The surface covered by this nanobody was a mostly helical patch of a YciI family protein from Alicyclobacillus. It mixed several acidic side chains with a lysine, a tyrosine, a histidine and a few aliphatic residues.

Target sequence: MKHVALLTEGTQPACEGIVEEHRKYLTELRLKGLLASSGPFQNVTGGLLIYNVADFDAALEIIRHDPIIESGCRHFELYTWANQD

Starting nanobody: QVQLQESGGGLVQAGGSLRLSCTASGRTSSVFYMGWFRQAPGKEREFVATVYTLTSRTDYADSVKGRFTISRDNAKNTVYLQMNSLKPEDTAVYYCAARGLLRGNGPESYAYWGQGTQVTVSS

Predicted starting complex, target first:
């Protein structure tokens, strides 16, 4: 199981410094093996994050701590993905 | 398992300062929050402060905001509690605690505990 976060444009207008804190957070998740993949969309504001956790509530706690979500710079939708290897 | 080792307690006069430390060892990959609770004589153990280890985001009990600061040493799995402007009502045994990702900040959410260190604030 993976958990997939779809990030979309939020309501906060001033986000430049928050993007750097977001990147630092993703680096920490990757070091703990919790982030399988990530990337911004090229044609719209937002991106996709794929978490390596088995539990939806763990994924929810991870994304709620993301500076880009806490700030209101992005909204998220979170999905449990039964990925087929 | 995770083991927590506290230090830094002692006797101090009101208005004074102390710095507590807590080092986590063992299976620290399961630790996502580290923090402090305290227990005064005849009272229940209460939340003091916590830090989320991945962003260093902190949270504090209302009774200590502005006086206590929790911080983290990135390299050593160590957190510190800087306690300033101490009051007699801060007298308690202070416990380091650690937990995973789930649940809130109550003591029932914390899986790992230190032995406690006494802080005594005299008037």
């Amino acid at each position: 199981m993976k958990h997939v976060a779809l990030l979309t444009e939020g309501t906060q207008p001033a986000c430049e410094g928050i993007v750097e804190e977001h990147r630092k957070y993703l680096t920490e998740l990757r070091l703990k093996g919790l982030l399988a993949s990530s990337g911004p969309f090229q044609n719209v504001t937002g991106g996709l994050l794929i978490y390596n956790v088995a539990d939806f509530d763990a994924a929810l706690e991870i994304i709620r701590h993301d500076p880009i979500i806490e700030s209101g710079c992005r909204h998220f939708e979170l999905y449990t993905w039964a990925n087929q290897d | 398992q995770v083991q927590l080792q506290e230090s830094g307690g002692g006797l101090v006069q009101a208005g004074g300062s102390l710095r507590l430390s807590c080092t986590a060892s063992g299976r620290t990959s399961s630790v996502f929050y580290m923090g402090w609770f305290r227990q005064a004589p005849g009272k229940e153990r209460e939340f003091v402060a916590t830090v989320y280890t991945l962003t260093s985001r902190t949270d504090y009990a209302d009774s200590v905001k502005g006086r206590f600061t929790i911080s983290r040493d990135n390299a050593k799995n160590t957190v510190y509690l800087q306690m300033n402007s101490l009051k007699p009502e801060d007298t308690a045994v202070y416990y380091c605690a650690a937990r995973g990702l789930l649940r809130g900040n109550g003591p029932e959410s914390y899986a790992y505990w230190g032995q406690g260190t006494q802080v005594t604030v005299s008037s």

Numbering ran sequentially along each chain, with no antibody scheme applied. All structures and binding changes were computed predictions, not laboratory measurements. Each candidate was built on the current lead, initially the starting nanobody, and compared with it.

The first candidate combined V to T at position 31 (CDR1) with T to N at position 55 (CDR2), and predicted affinity fell. Binder V31 had only grazed target K32, whereas binder T55 had rested against target Y25. Losing threonine's methyl group beside that ring may have mattered, but the candidate had no reliable modelled pose, and neither mutation was tested alone.

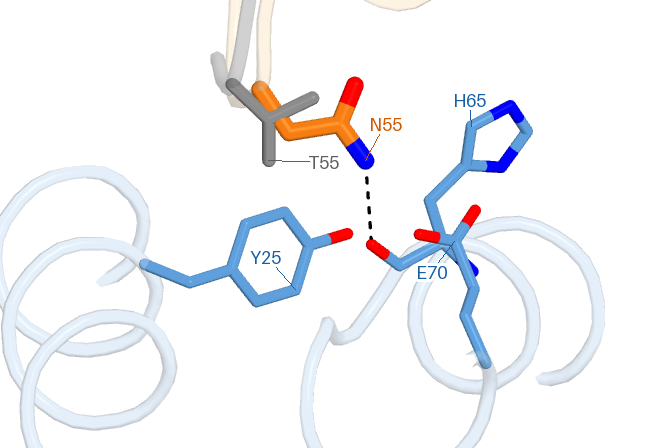
T to N at position 55 near target Y25, H65 and E70, with the old side chain gray, the new one orange and target residues blue. Here and below, any dashes link polar atoms that lie close in one sampled model; the discussion ignores those that don't recur across predictions.

With V to Y at position 31 and Y to K at position 52, predicted affinity dropped steeply. Binder Y52, in CDR2, had hydrogen bonded to target Y25 and lain against both that tyrosine and target H65. A flexible, charged lysine was probably a poor substitute for the ring, although the bulkier residue at 31 could have contributed.

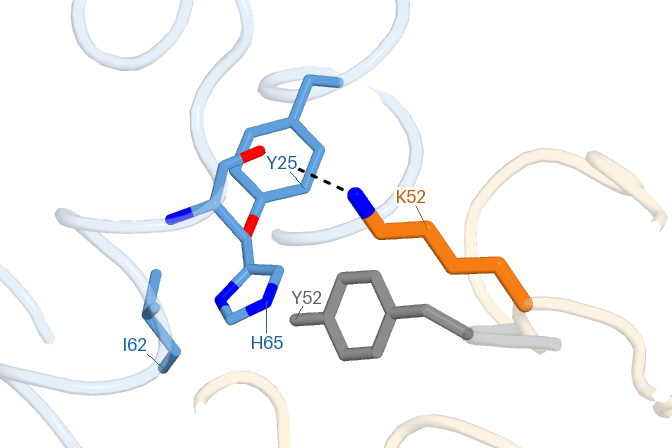
Y to K at position 52, with target Y25, I62 and H65.

L to S at position 54, alone, was predicted to be strongly deleterious. This CDR2 leucine had nestled among target Y25, E28 and K32, where a ring and the carbon stems of charged residues offered nonpolar surface. No dependable pose emerged, but serine was presumably too small and polar to fill that space.

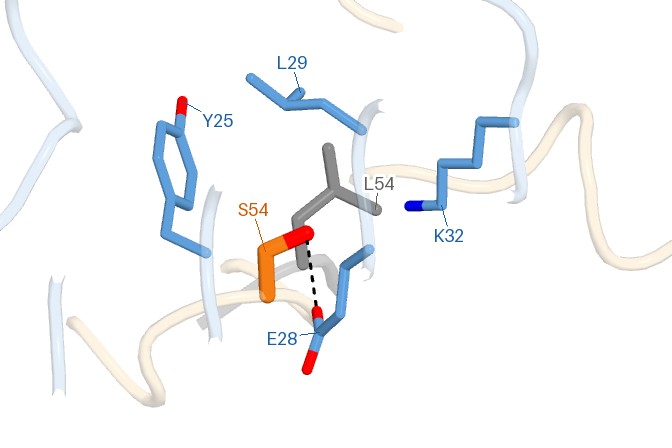
L to S at position 54, with target Y25, E28, L29 and K32.

Pairing L to S at position 54 with L to I at position 101 also lowered predicted affinity greatly. Binder L101, in CDR3, had pressed against target E61 and I62. Since the serine had caused a large predicted loss by itself, this candidate said little about isoleucine.

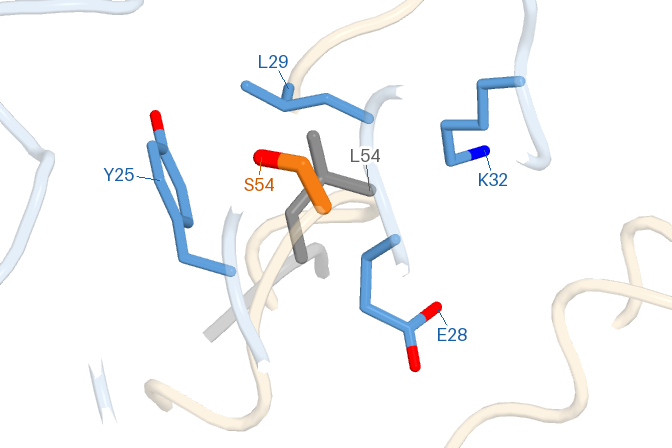
L to S at position 54 in the paired candidate, beside target Y25, E28, L29 and K32.

R to N at position 99 and L to M at position 102, both in CDR3, made binding much less likely, by the model. Binder R99 had formed a salt bridge with target E61. Binder L102 had covered target D57 and A58 while its backbone hydrogen bonded to the same glutamate. Asparagine removed a charge and methionine changed the packing shape, but their effects could not be separated.

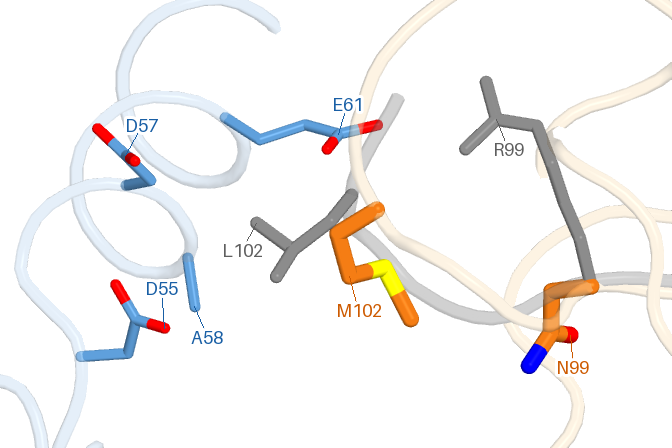
R to N at position 99 and L to M at position 102, overlaid on the lead's pose with target D55, D57, A58 and E61.

T to D at position 28 together with Y to L at position 33 sharply decreased predicted affinity. Of these CDR1 residues, T28 had merely brushed target K32, while Y33 had both packed against and hydrogen bonded to target E61 and H65. A leucine side chain could not supply those bonds, making it the likelier cause.

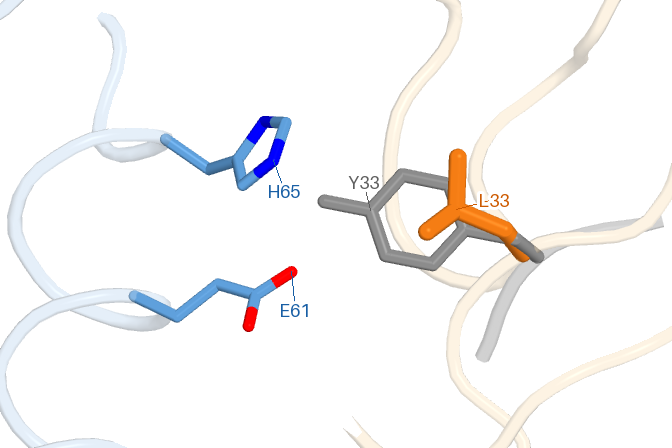
Y to L at position 33, overlaid on the lead's pose with target E61 and H65.

For Y to S at position 52 plus R to W at position 103, the predicted loss of affinity was large. Binder R103, in CDR3, had made only glancing contact with target E61. Serine kept a hydroxyl at 52, but probably lacked the reach and surface to engage target Y25 and H65. The new contacts were too uncertain to check this.

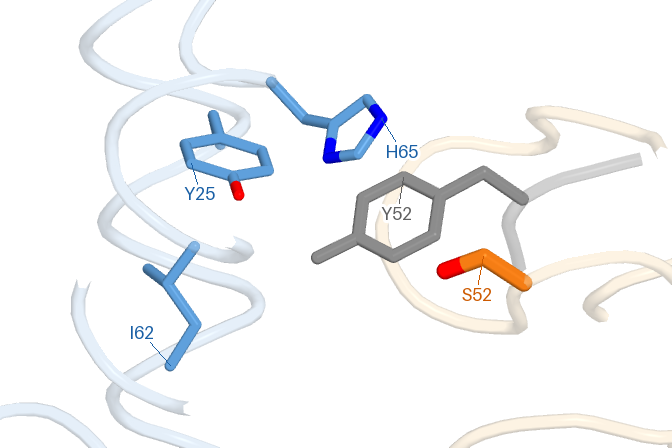
Y to S at position 52, with target Y25, I62 and H65.

A candidate carrying S to D at position 29 and Y to N at position 33 was far less likely to bind, by the model. Binder S29, in CDR1, had scarcely touched target K32. Asparagine could form hydrogen bonds in principle, but may have been too short to replace the tyrosine's links to target E61 and H65.

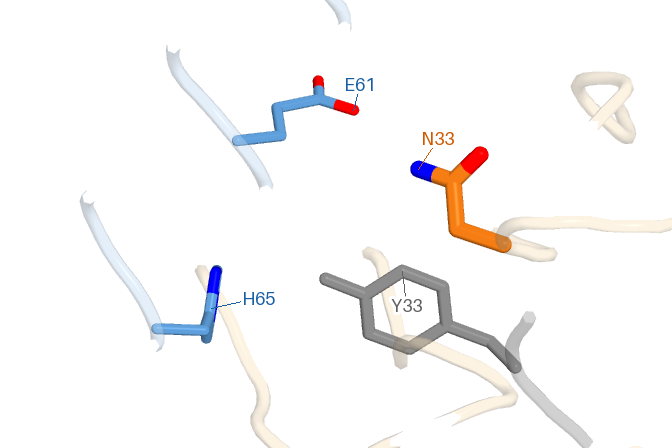
Y to N at position 33, with target E61 and H65.

L to S at position 101 and R to D at position 103 were jointly predicted to be highly deleterious. The first removed the leucine that had covered target E61 and I62, and the second put a negative charge near an acidic stretch of the target. Lost packing and repulsion were both plausible, with no trustworthy pose to distinguish them.

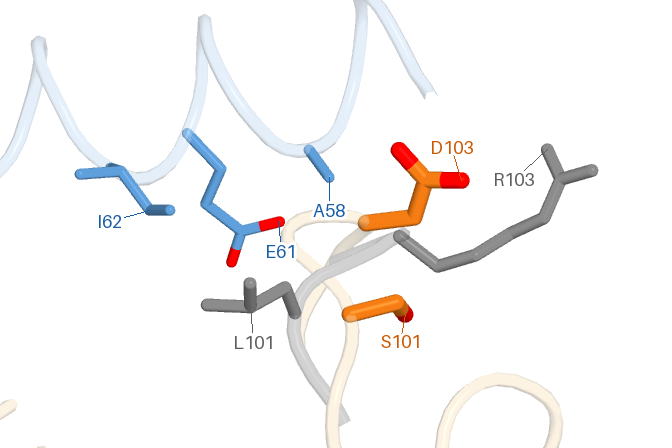
L to S at position 101 and R to D at position 103, overlaid on the lead's pose with target A58, E61 and I62.

Y to F at position 33 and Y to F at position 52 together cut predicted affinity severely. Both rings remained, and only their hydroxyls were removed. This suggested that hydrogen bonding mattered at one or both sites: from binder Y33 to target E61 and H65, or from binder Y52 to target Y25.

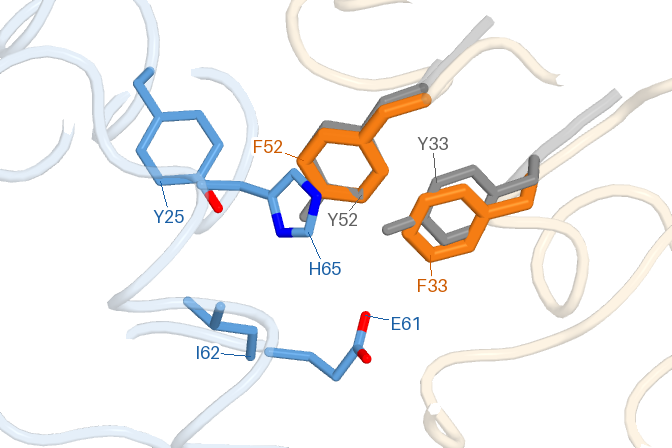
Y to F at positions 33 and 52, with target Y25, E61, I62 and H65.

After Y to L at position 52 and L to I at position 101, predicted affinity again fell a long way. Both replacements were hydrophobic, but leucine lacked the flat ring and hydroxyl that had met target Y25. Isoleucine, branching closer to the backbone, might also have fitted target E61 and I62 differently.

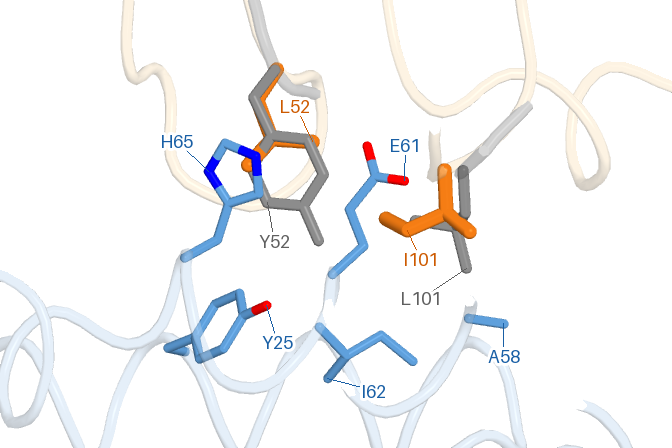
Y to L at position 52 and L to I at position 101, overlaid on the lead's pose with target Y25, E61, I62 and H65.

Y to W at position 52 with L to N at position 54 brought a large decrease in predicted affinity. Tryptophan offered a bigger ring without the hydroxyl, while asparagine put a polar amide where leucine had packed. Either could have disturbed the fit around target Y25, and the complex was not modelled with confidence.

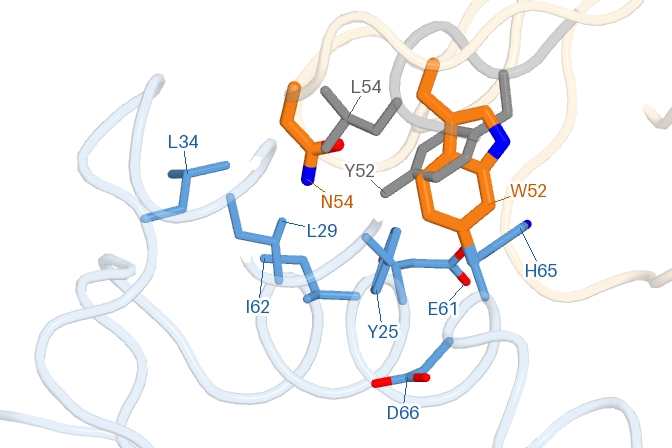
Y to W at position 52 and L to N at position 54, with target residues including Y25, L29, I62 and H65.

By itself, Y to V at position 52 made binding much less likely, by the model. This isolated the importance of the tyrosine that had engaged target Y25 and H65. A need for both ring and hydroxyl would fit every replacement tried there, though the others all came with a second mutation.

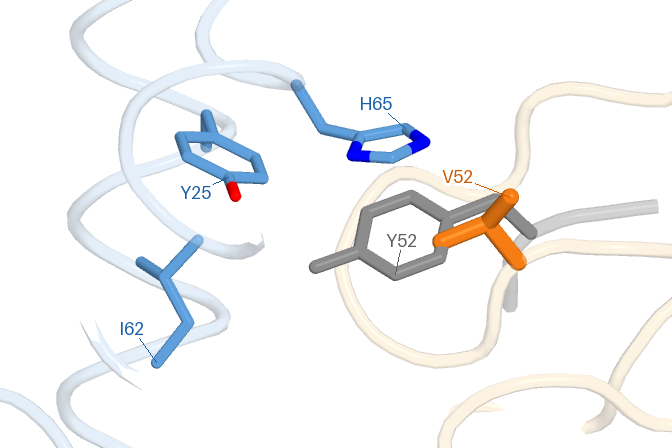
Y to V at position 52, with target Y25, I62 and H65.

The single mutation L to E at position 54 reduced predicted affinity heavily. The leucine's neighbours had included target K32, which might attract glutamate, but also target E28, which would repel it. Taken with serine and asparagine, the result pointed to a need for nonpolar packing here. The starting nanobody remained the current lead.

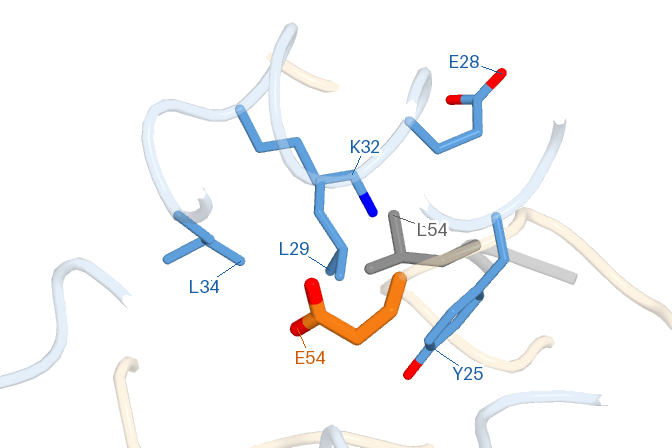
L to E at position 54, with target Y25, E28, L29, K32 and L34.

With F to E at position 32, in CDR1, predicted affinity rose, and this candidate became the current lead. The phenylalanine had leaned on target K32 and L34. Glutamate still lay along the lysine and added a salt bridge to it, while the backbone of binder V31 gained a hydrogen bond to the same residue. These polar links apparently outweighed the packing lost at target L34 and between binder L102 and target D57 and A58.

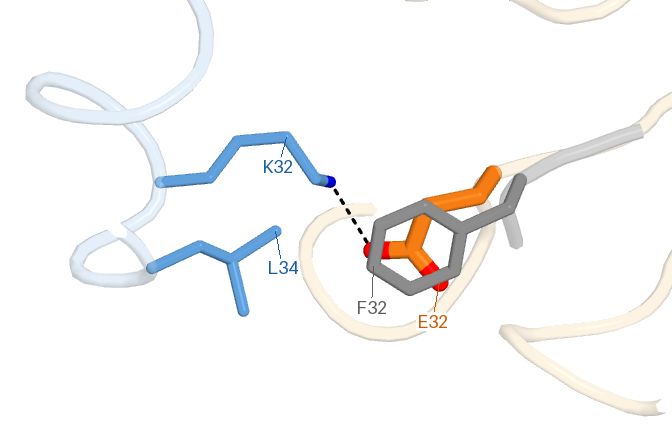
F to E at binder position 32, with target K32 and L34.

S to N at position 29 combined with R to G at position 103 increased predicted affinity greatly, and both were carried forward. In the lead, binder S29 had by then formed a backbone hydrogen bond to target K32, which asparagine kept. Binder R103 had formed a salt bridge with target D57, whereas glycine made no lasting contact.

Elsewhere, binder L102 settled back onto target D57 and A58. Binder R99 lost its salt bridge to target E61, and binder Y33 and L54 stopped packing against target E61 and E28, respectively. Glycine may have let CDR3 sit more comfortably, but the contacts did not readily explain so large a gain, and neither mutation could be credited alone.

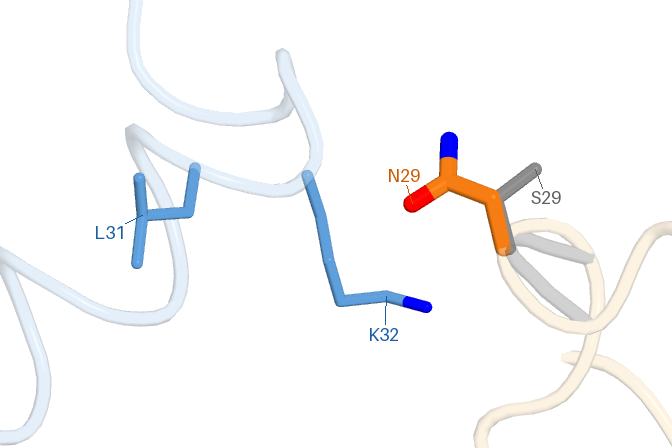
S to N at position 29, with target L31 and K32.

R to A at position 57, in CDR2, was predicted to be roughly neutral and was not kept. The arginine had rested on target H65 and formed a salt bridge with target E70. Alanine only skimmed the histidine, while binder L54 regained contact with target E28. The bridge therefore seemed dispensable, as charge pairs exposed to water often are.

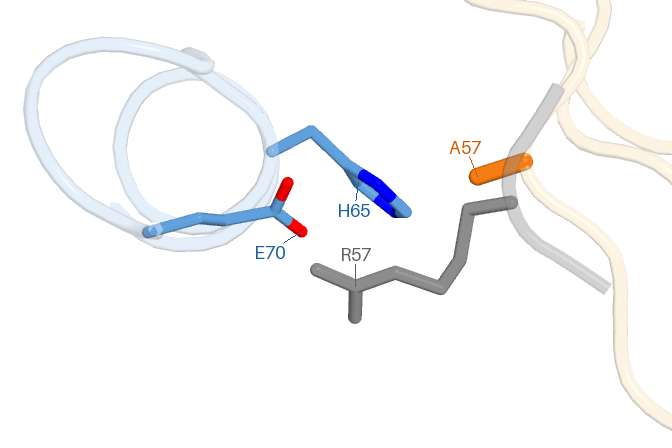
R to A at position 57, with target H65 and E70.

T to I at position 28 (CDR1) and T to L at position 53 (CDR2) were together predicted to be beneficial, and both entered the current lead. Binder residue 28 only grazed target K32 before and after, and residue 53 had no consistent target contact in either form. However, binder L54 gained packing against target E28, and binder L101 against target A58. An indirect adjustment of the loops was plausible, though which mutation mattered was unresolved.

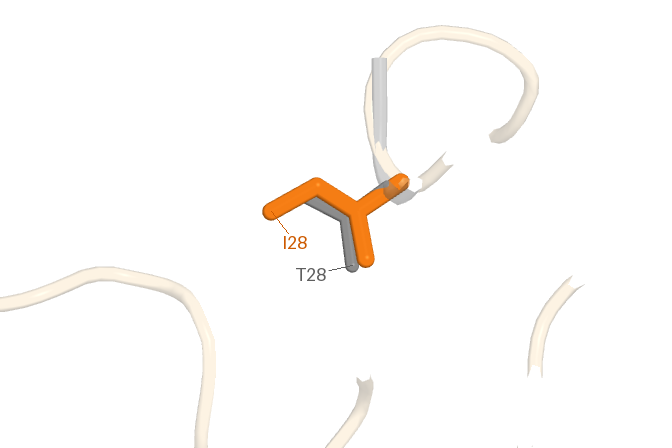
T to I at position 28, with no target residue close enough to draw.

V to P at position 31 alongside Y to F at position 33 sent predicted affinity down sharply, so neither was retained. Proline, which has no backbone NH, lost the hydrogen bond that valine had made to target K32. Binder N29 also lost its bond to that lysine, which instead bonded to binder S30. Phenylalanine lost the tyrosine's hydrogen bonds to target E61 and H65 and hardly reached the histidine, and binder L101 came away from target E61. The missing hydroxyl and a rearranged CDR1 were both credible causes.

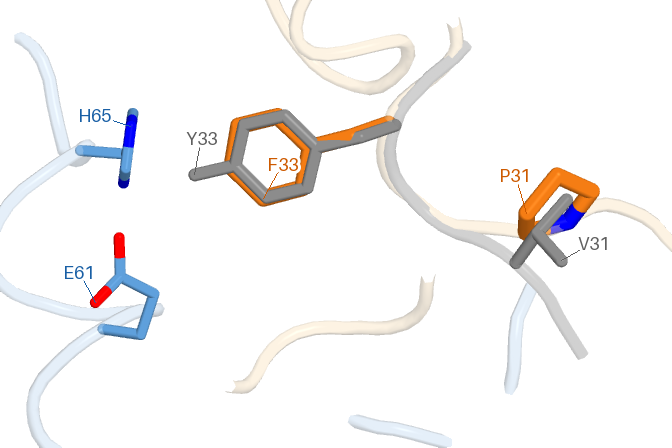
V to P at position 31 and Y to F at position 33, with target E61 and H65.

The best design overall carried T to I at position 28, S to N at position 29, F to E at position 32, T to L at position 53 and R to G at position 103. Its predicted affinity was far above that of the starting nanobody, and its interface was modelled with confidence.

Final nanobody: QVQLQESGGGLVQAGGSLRLSCTASGRINSVEYMGWFRQAPGKEREFVATVYLLTSRTDYADSVKGRFTISRDNAKNTVYLQMNSLKPEDTAVYYCAARGLLGGNGPESYAYWGQGTQVTVSS

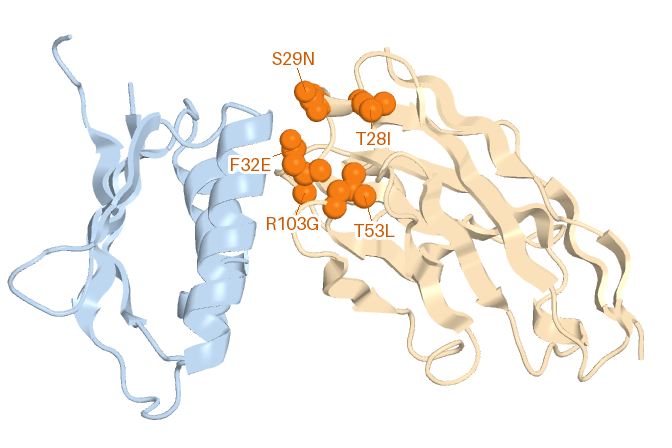
The whole final complex, with the target pale blue, the binder pale orange and side chains that differ from the start as orange spheres.

For this target, the predictions favored a tyrosine at binder position 52, offering a ring and hydroxyl at target Y25 and H65, and a nonpolar leucine at 54 among target Y25, E28 and K32. They also favored glutamate at binder position 32 to pair with target K32, supported by backbone hydrogen bonds from binder residues 29 and 31. Single mutations backed those three side-chain choices. Evidence from paired mutations supported keeping binder Y33 for its hydrogen bonds to target E61 and H65, and binder L101 and L102 to cover target D55, D57, A58, E61 and I62. Binder N29 with G103, and I28 with L53, were favored as pairs, while the salt bridges from binder R57, R99 and R103 appeared less important.

The predictions argued against polar or charged residues at binder position 54 and against replacing either interface tyrosine, even with another aromatic residue. More tentatively, they disfavored proline at 31 and the combination of serine at 101 with aspartate at 103 beside the target's acidic helix.